The target is a nuclear pore complex subunit from unclassified Bacteroidota, possibly a single domain of it.

Target sequence: MDVLNLKGTDDTPTIVLNAEEKVFNISGRSLPEDAASFYNPVLTWLDDFATTQSGVAMKFEVKLEYFNTASSKLLLDIFSKLESINSNNGNSVNLEWYYEDDDEDMMEAGEEYSELVELNFTLKQY

Starting antibody Fv, each chain numbered sequentially: VH: EVQLVESGGDLVKPGGSLKLSCAASRFPIDNRKMSWVRQTPDKRLEWVATIIIFLDLFYYPDSVKGRFTISRDNAKNTLYLQMSSLRSEDTAMYYCARSFHGALHYWGQGTSVTVSS VL: DVVMTQTPLSLPVSLGDQASISCRSSQSLVNARGENLLHWYLQKPGQSPKVLMYKASNRASGVSDRFSGSGSGTDFTLKISRVEAEDLGVYFCSQTRHPPYTFGAGTKLELK

A model of the two together, with the target as the first chain:
Amino acid sequence: MDVLNLKGTDDTPTIVLNAEEKVFNISGRSLPEDAASFYNPVLTWLDDFATTQSGVAMKFEVKLEYFNTASSKLLLDIFSKLESINSNNGNSVNLEWYYEDDDEDMMEAGEEYSELVELNFTLKQY
Amino acid sequence: EVQLVESGGDLVKPGGSLKLSCAASRFPIDNRKMSWVRQTPDKRLEWVATIIIFLDLFYYPDSVKGRFTISRDNAKNTLYLQMSSLRSEDTAMYYCARSFHGALHYWGQGTSVTVSS
Amino acid sequence: DVVMTQTPLSLPVSLGDQASISCRSSQSLVNARGENLLHWYLQKPGQSPKVLMYKASNRASGVSDRFSGSGSGTDFTLKISRVEAEDLGVYFCSQTRHPPYTFGAGTKLELK
Repeated sequence: MDVLNLKGTDDTPTIVLNAEEKVFNISGRSLPEDAASFYNPVLTWLDDFATTQSGVAMKFEVKLEYFNTASSKLLLDIFSKLESINSNNGNSVNLEWYYEDDDEDMMEAGEEYSELVELNFTLKQY
Repeated sequence: EVQLVESGGDLVKPGGSLKLSCAASRFPIDNRKMSWVRQTPDKRLEWVATIIIFLDLFYYPDSVKGRFTISRDNAKNTLYLQMSSLRSEDTAMYYCARSFHGALHYWGQGTSVTVSS
Repeated sequence: DVVMTQTPLSLPVSLGDQASISCRSSQSLVNARGENLLHWYLQKPGQSPKVLMYKASNRASGVSDRFSGSGSGTDFTLKISRVEAEDLGVYFCSQTRHPPYTFGAGTKLELK
């Protein structure tokens, strides 16, 4: 599989998806002008992973300082694809959602996402 | 201290409409999970609407789906329940509530709705 | 919809008694993290409901350690180690595992 490596900006997260090295993360700030266009390569990459990979134990890390409503909906789409990966081809997914100690909003968002998908969600304070 | 204050409850005829308001203070609602819960005269509790605001995701039971709409105005820090096609079984005390860890940790005082000829 | 069945519906007690209230769900309330999305509320006469317990066994802020919650899956219990007058009222369980969210019918804790 090709590596997806998007360098973050002040308004878009860093995204690294590397099946060979088993690196799967999204970090930074998510305020893209067009969230669907920004996240489409991630959704496409996950679709390709689901059809070509088997027996992978994926640790998927999300460490966002902030995200807007449009991004929140695309994140749910990403997590739904991870749910499908977790259920198929002997793959497993553990999603790690990071939040700062004083960021109640980010902690609650992680908790709500964990209730919306059938996926192992670990909430991690830093 | 977190405070929720409901208003807009009234006596209405069957088939009528009513809009309830819930003014929140001491916290912004824009990233919260908020609900309307009603208590019928027999003292039973029923969830009637929930919004996960950061996702614009909504839940309704079949008993009110298509007749009730939860909404908000983040600038006014206010939650709403628009009720239409009201029936006698909608008679209840309506509470606004905020979720935390899945449970309703904060409740308002309620506003009374009576649907009667 | 998930049906929540509480027993008993009425629980007469003397002050100082232990009390036990059961809540059963028609479906498992366990999520993928192993948490039980079952919650307990107390409604005192003339008041709004107030949360007592969340996720089966966690006490809400300010709730006495005389209250304890237990159970997993479909069977849950709320216990009061020594009933005081301030504990009188109606106890409700609810679930938030499966939309639409639902409540039990309530258990009235009242003096004999």

All structures and outcomes here are computed rather than measured, so real binding may differ.

## Step 1

What do the larger side chains of heavy G102L and light A32F do?

Prediction: The modelled interaction gets stronger, and this design becomes the current lead. Heavy L102 rests against target E111 and E115, where glycine made no stable contact. Light 32 goes from grazing target L119 and N120 to lying against E118. Added contact surface probably outweighs the salt bridges lost elsewhere.

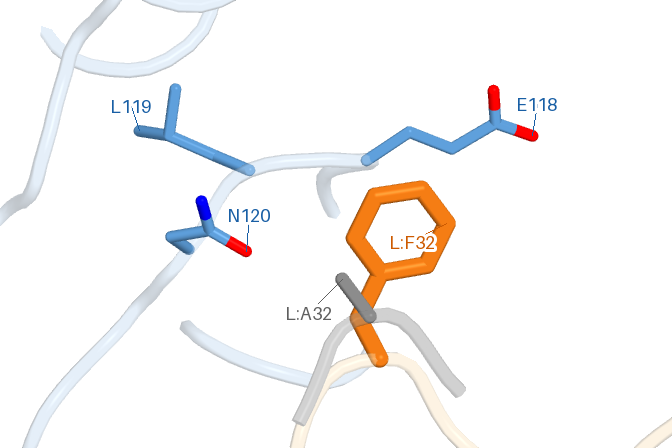
Light A32F, old side chain gray and new orange, with target E118, L119 and N120 in blue. Throughout, dashed lines are the polar contacts of just the one model drawn; only those that persist from model to model count as bonds in the text.

## Step 2

How does the design respond to heavy F100Q with light V30L/R33Q?

Prediction: Predicted affinity is about level, so the lead stays. Heavy 100 trades packing against target E104, M107 and E108 for a hydrogen bond to E104. Light 33 shifts its hydrogen bonding from target S114 to the L119 and F121 backbone. These exchanges may cancel.

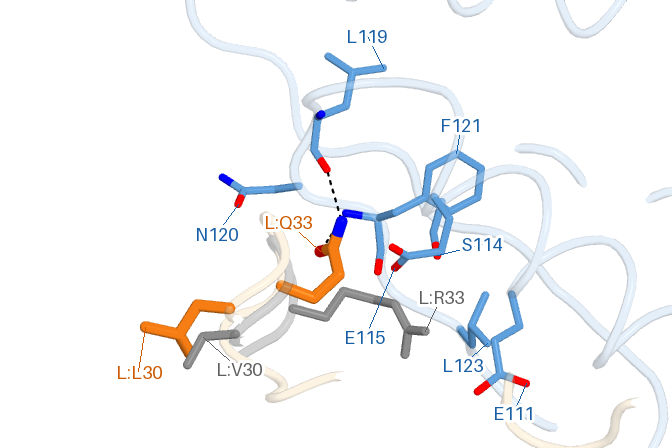
Light V30L/R33Q with target S114, L119 and F121.

## Step 3

What follows from heavy I52E/F54W/L102M?

Prediction: A predicted loss, and the replacements are dropped. Heavy E52 puts a negative charge beside target E112, where isoleucine packed, suggesting repulsion. Heavy W54 keeps phenylalanine's neighbours but loses the backbone hydrogen bond with target S72, while heavy M102 gives up target E111.

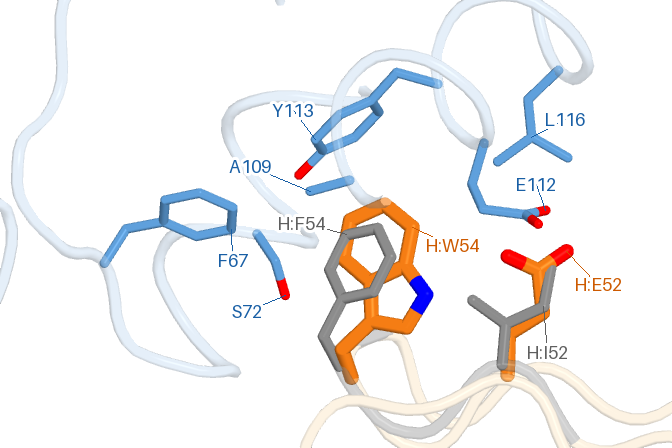
Heavy I52E/F54W with target F67, S72, E112 and Y113.

## Step 4

Where does heavy R98G/S99Q with light K55H take the design?

Prediction: Predicted affinity falls, leaving the lead unchanged. Heavy 98 loses salt bridges to target E104 and E108, and light 55 its bridge to E111. A hydrogen bond from heavy Q99 to target E112 seems poor compensation on this acidic helix.

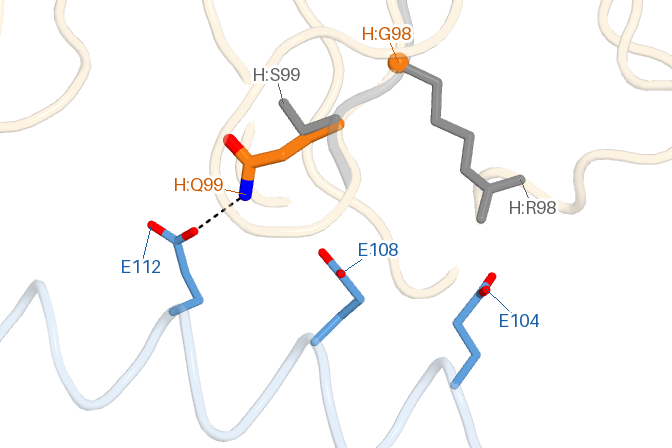
Heavy R98G/S99Q with target E104, E108 and E112.

## Step 5

What is the effect of heavy F54Q/F100R/H101I?

Prediction: The predicted effect is negative, so none is kept. Heavy R100 forms salt bridges with target E104 and E108, but heavy Q54 lets go of F67, A109, E112 and Y113, and heavy I101 loses histidine's hydrogen bond to E111. Charge pairing apparently cannot make up for what the rings supplied.

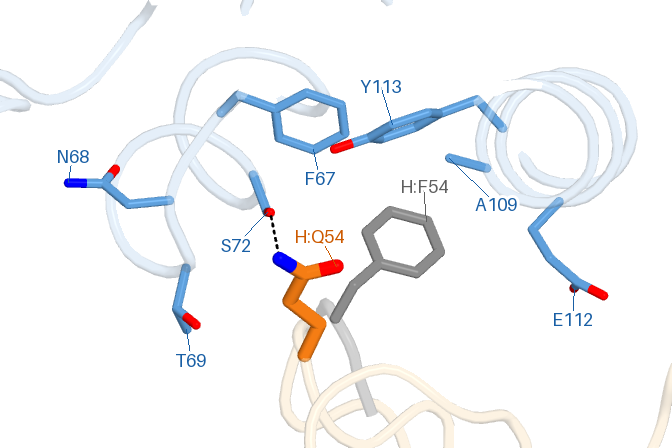
Heavy F54Q with target F67, T69, S72 and Y113.

## Step 6

How does light N31Q/F32S/R33H fare?

Prediction: The modelled interaction gets weaker, and the lead holds. Light 31 and 33 lose their hydrogen bonds to target E115 and S114 and now only skim the surface. Light S32 bonds to the target L119 backbone but gives up packing against E118. The loop likely fits more loosely.

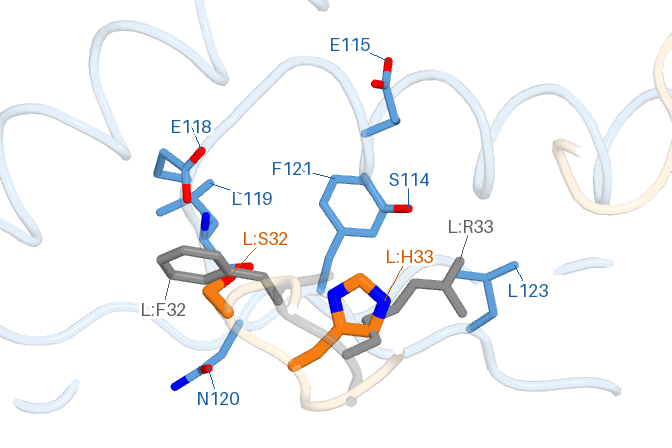
Light F32S/R33H with target S114, E118, L119 and F121.

## Step 7

What happens with light R33F/K55E/R97F?

Prediction: A large predicted loss, and the variant is set aside. The complex cannot be placed reliably, so its contacts are unknown. In the lead, light R33 bonds to target S114 and light K55 pairs with E111. Removing positive charges and adding a negative one plausibly clashes with this acidic surface.

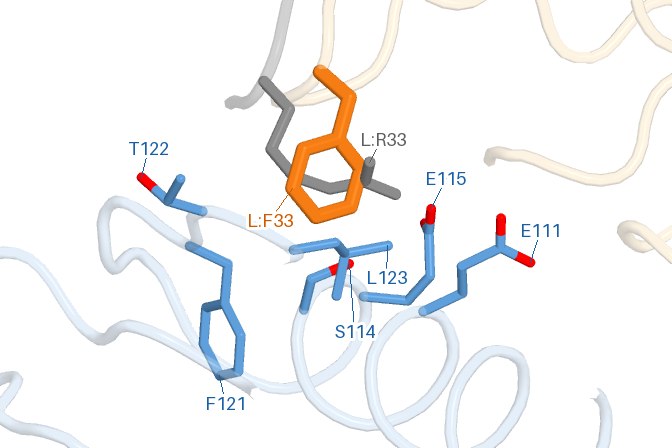
Light R33F with target S114, F121 and L123.

## Step 8

What comes of heavy S99G/L102Y with light L37A?

Prediction: Predicted affinity falls sharply, so the lead remains. Heavy Y102 meets target E111 and E115 as leucine did, heavy 99 still brushes E108, and light 37 loses only a faint contact with E115. The contacts do not explain so large a drop.

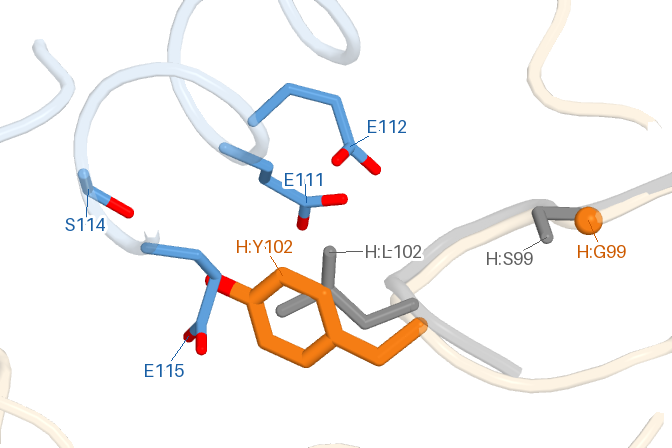
Heavy S99G/L102Y with target E111, E112 and E115.

## Step 9

How does heavy R32Y/I52A/F54A compare with the current lead?

Prediction: The predicted effect is strongly negative, and nothing carries forward. Heavy Y32 substitutes hydrogen bonds and packing for salt bridges to target D105 and E108. Heavy A52 loses target E112, and heavy A54 touches L76 instead of the patch around F67 and Y113. The binder shifts, perhaps because alanines leave space unfilled.

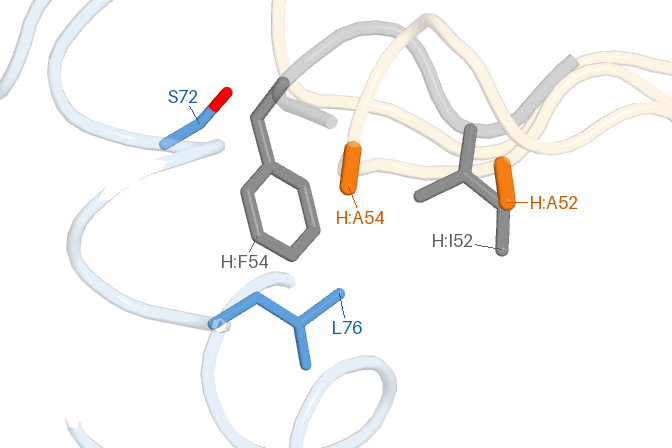
Heavy I52A/F54A with target S72 and L76, the old binder laid onto the new pose.

## Step 10

What does heavy N31R/F54G/L57P bring?

Prediction: It brings a predicted loss and is not kept. Heavy R31 leaves target D105 for F67, heavy G54 retains only glancing contacts, and heavy P57 loses target L116. Reduced hydrophobic contact is a likely cause, although heavy I52 and I53 take up some of it.

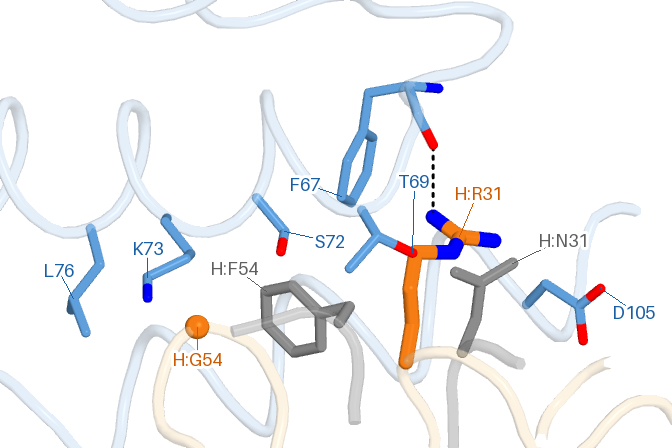
Heavy N31R/F54G with target F67, S72 and D105, the old binder laid onto the new pose.

## Step 11

What about heavy F54P/D56G with light R33S?

Prediction: The modelled interaction gets much weaker, and the lead stands. Heavy P54 only grazes target T69 and S72; proline has neither an aromatic ring nor a backbone NH to donate. Heavy G56 loses faint contacts, and light S33 bonds to the target F121 backbone without arginine's packing. Both chains may contribute to the drop.

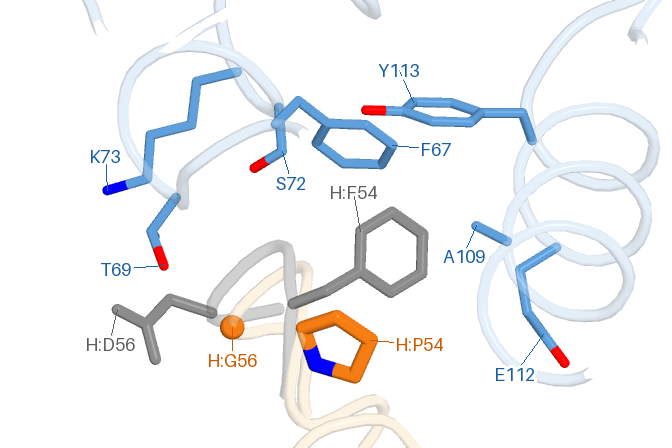
Heavy F54P/D56G with target F67, T69, S72, K73 and Y113.

## Step 12

How do heavy K33I and light F32K play out?

Prediction: Predicted affinity falls, so both are discarded. Heavy I33 still touches target E112 but cannot form lysine's salt bridge. Light K32 lies against target E118 and L119 without forming one, so the lost charge pair appears uncompensated.

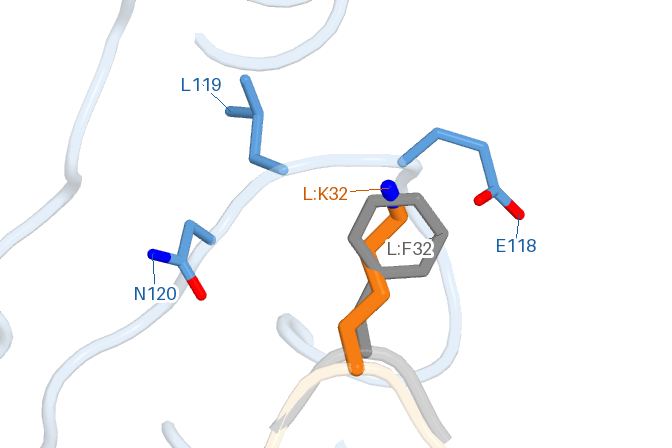
Light F32K with target E118, L119 and N120.

## Step 13

What results from heavy A103S/H105G with light R33Q?

Prediction: A predicted gain makes this the current lead. Light Q33 exchanges arginine's hydrogen bond to target S114 for bonds to the L119 and F121 backbone, and settles against N120. Neither heavy position contacts the target steadily, but nearby heavy S99 gains a hydrogen bond to target E108. Since light R33Q was also in the neutral step 2, the accompanying replacements seem to matter.

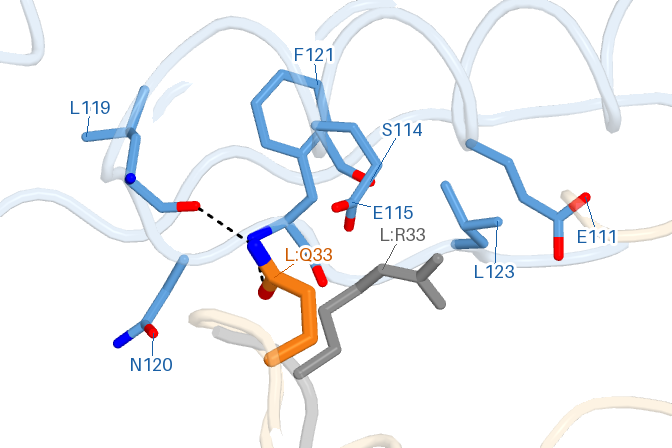
Light R33Q with target S114, L119, N120 and F121.

## Step 14

How does heavy N31P/R32N affect the design?

Prediction: The predicted effect is roughly neutral, and the lead is retained. Heavy P31 touches target D105 without asparagine's hydrogen bond, and heavy N32 loses arginine's salt bridges to E104 and D105. These polar contacts may contribute little here.

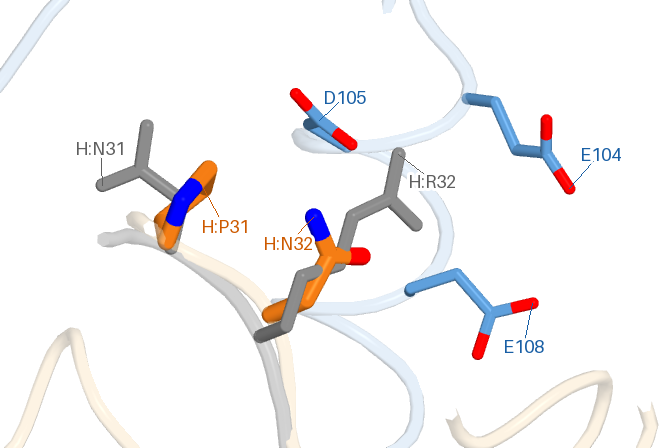
Heavy N31P/R32N with target E104, D105 and E108.

## Step 15

What do heavy P28L/D30E and light P99L do?

Prediction: Predicted affinity rises, and this becomes the current lead. Neither proline site contacts the target steadily before or after, and heavy E30 only just reaches target Y66. Elsewhere, heavy D56 gains a salt bridge to target K73 while heavy R98 loses its bridge to E104. The contacts offer no clear explanation.

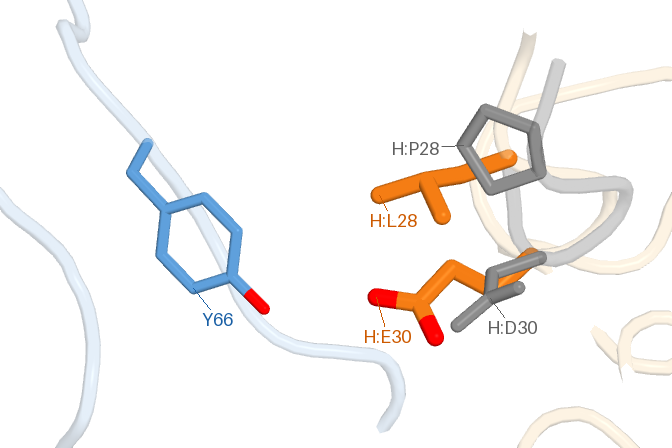
Heavy P28L/D30E with target Y66.

## What the predictions favor

The best design comes from step 15 and shows a large predicted gain over the start. It carries heavy P28L/D30E/G102L/A103S/H105G and light A32F/R33Q/P99L.

Final sequence: VH: EVQLVESGGDLVKPGGSLKLSCAASRFLIENRKMSWVRQTPDKRLEWVATIIIFLDLFYYPDSVKGRFTISRDNAKNTLYLQMSSLRSEDTAMYYCARSFHLSLGYWGQGTSVTVSS VL: DVVMTQTPLSLPVSLGDQASISCRSSQSLVNFQGENLLHWYLQKPGQSPKVLMYKASNRASGVSDRFSGSGSGTDFTLKISRVEAEDLGVYFCSQTRHLPYTFGAGTKLELK

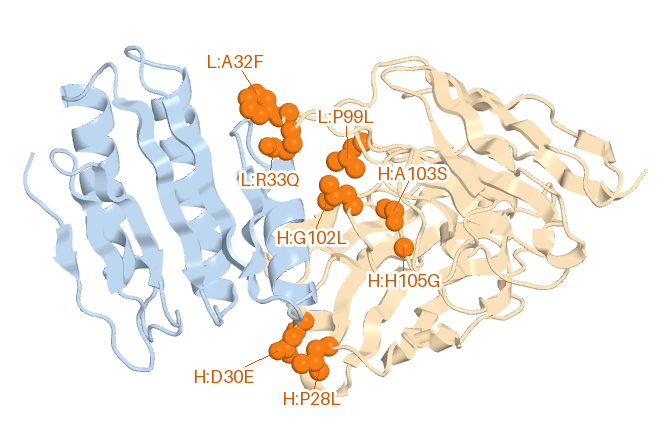
The final complex, target pale blue and binder pale orange, with side chains that differ from the start as orange spheres.

Because replacements came in groups, preferences at single positions are inferences. The predictions favor phenylalanine at heavy 54, against target A109, E112 and Y113, flanked by hydrophobic heavy I52 and L55. Every variant replacing it shows a predicted loss, even with tryptophan.

Along the acidic helix, they favor lysines at heavy 33 and light 55 to pair with target E112 and E111, hydrogen bonding from heavy H101 and light N31, and leucine at heavy 102. The target loop from E118 to F121 suits an aromatic ring at light 32 and a glutamine at light 33 that reaches its backbone. Heavy 31 and 32 appear more tolerant.

The predictions disfavor shrinking heavy 54, placing new acidic side chains near target E111 or E112, and stripping away the lysines that face those glutamates.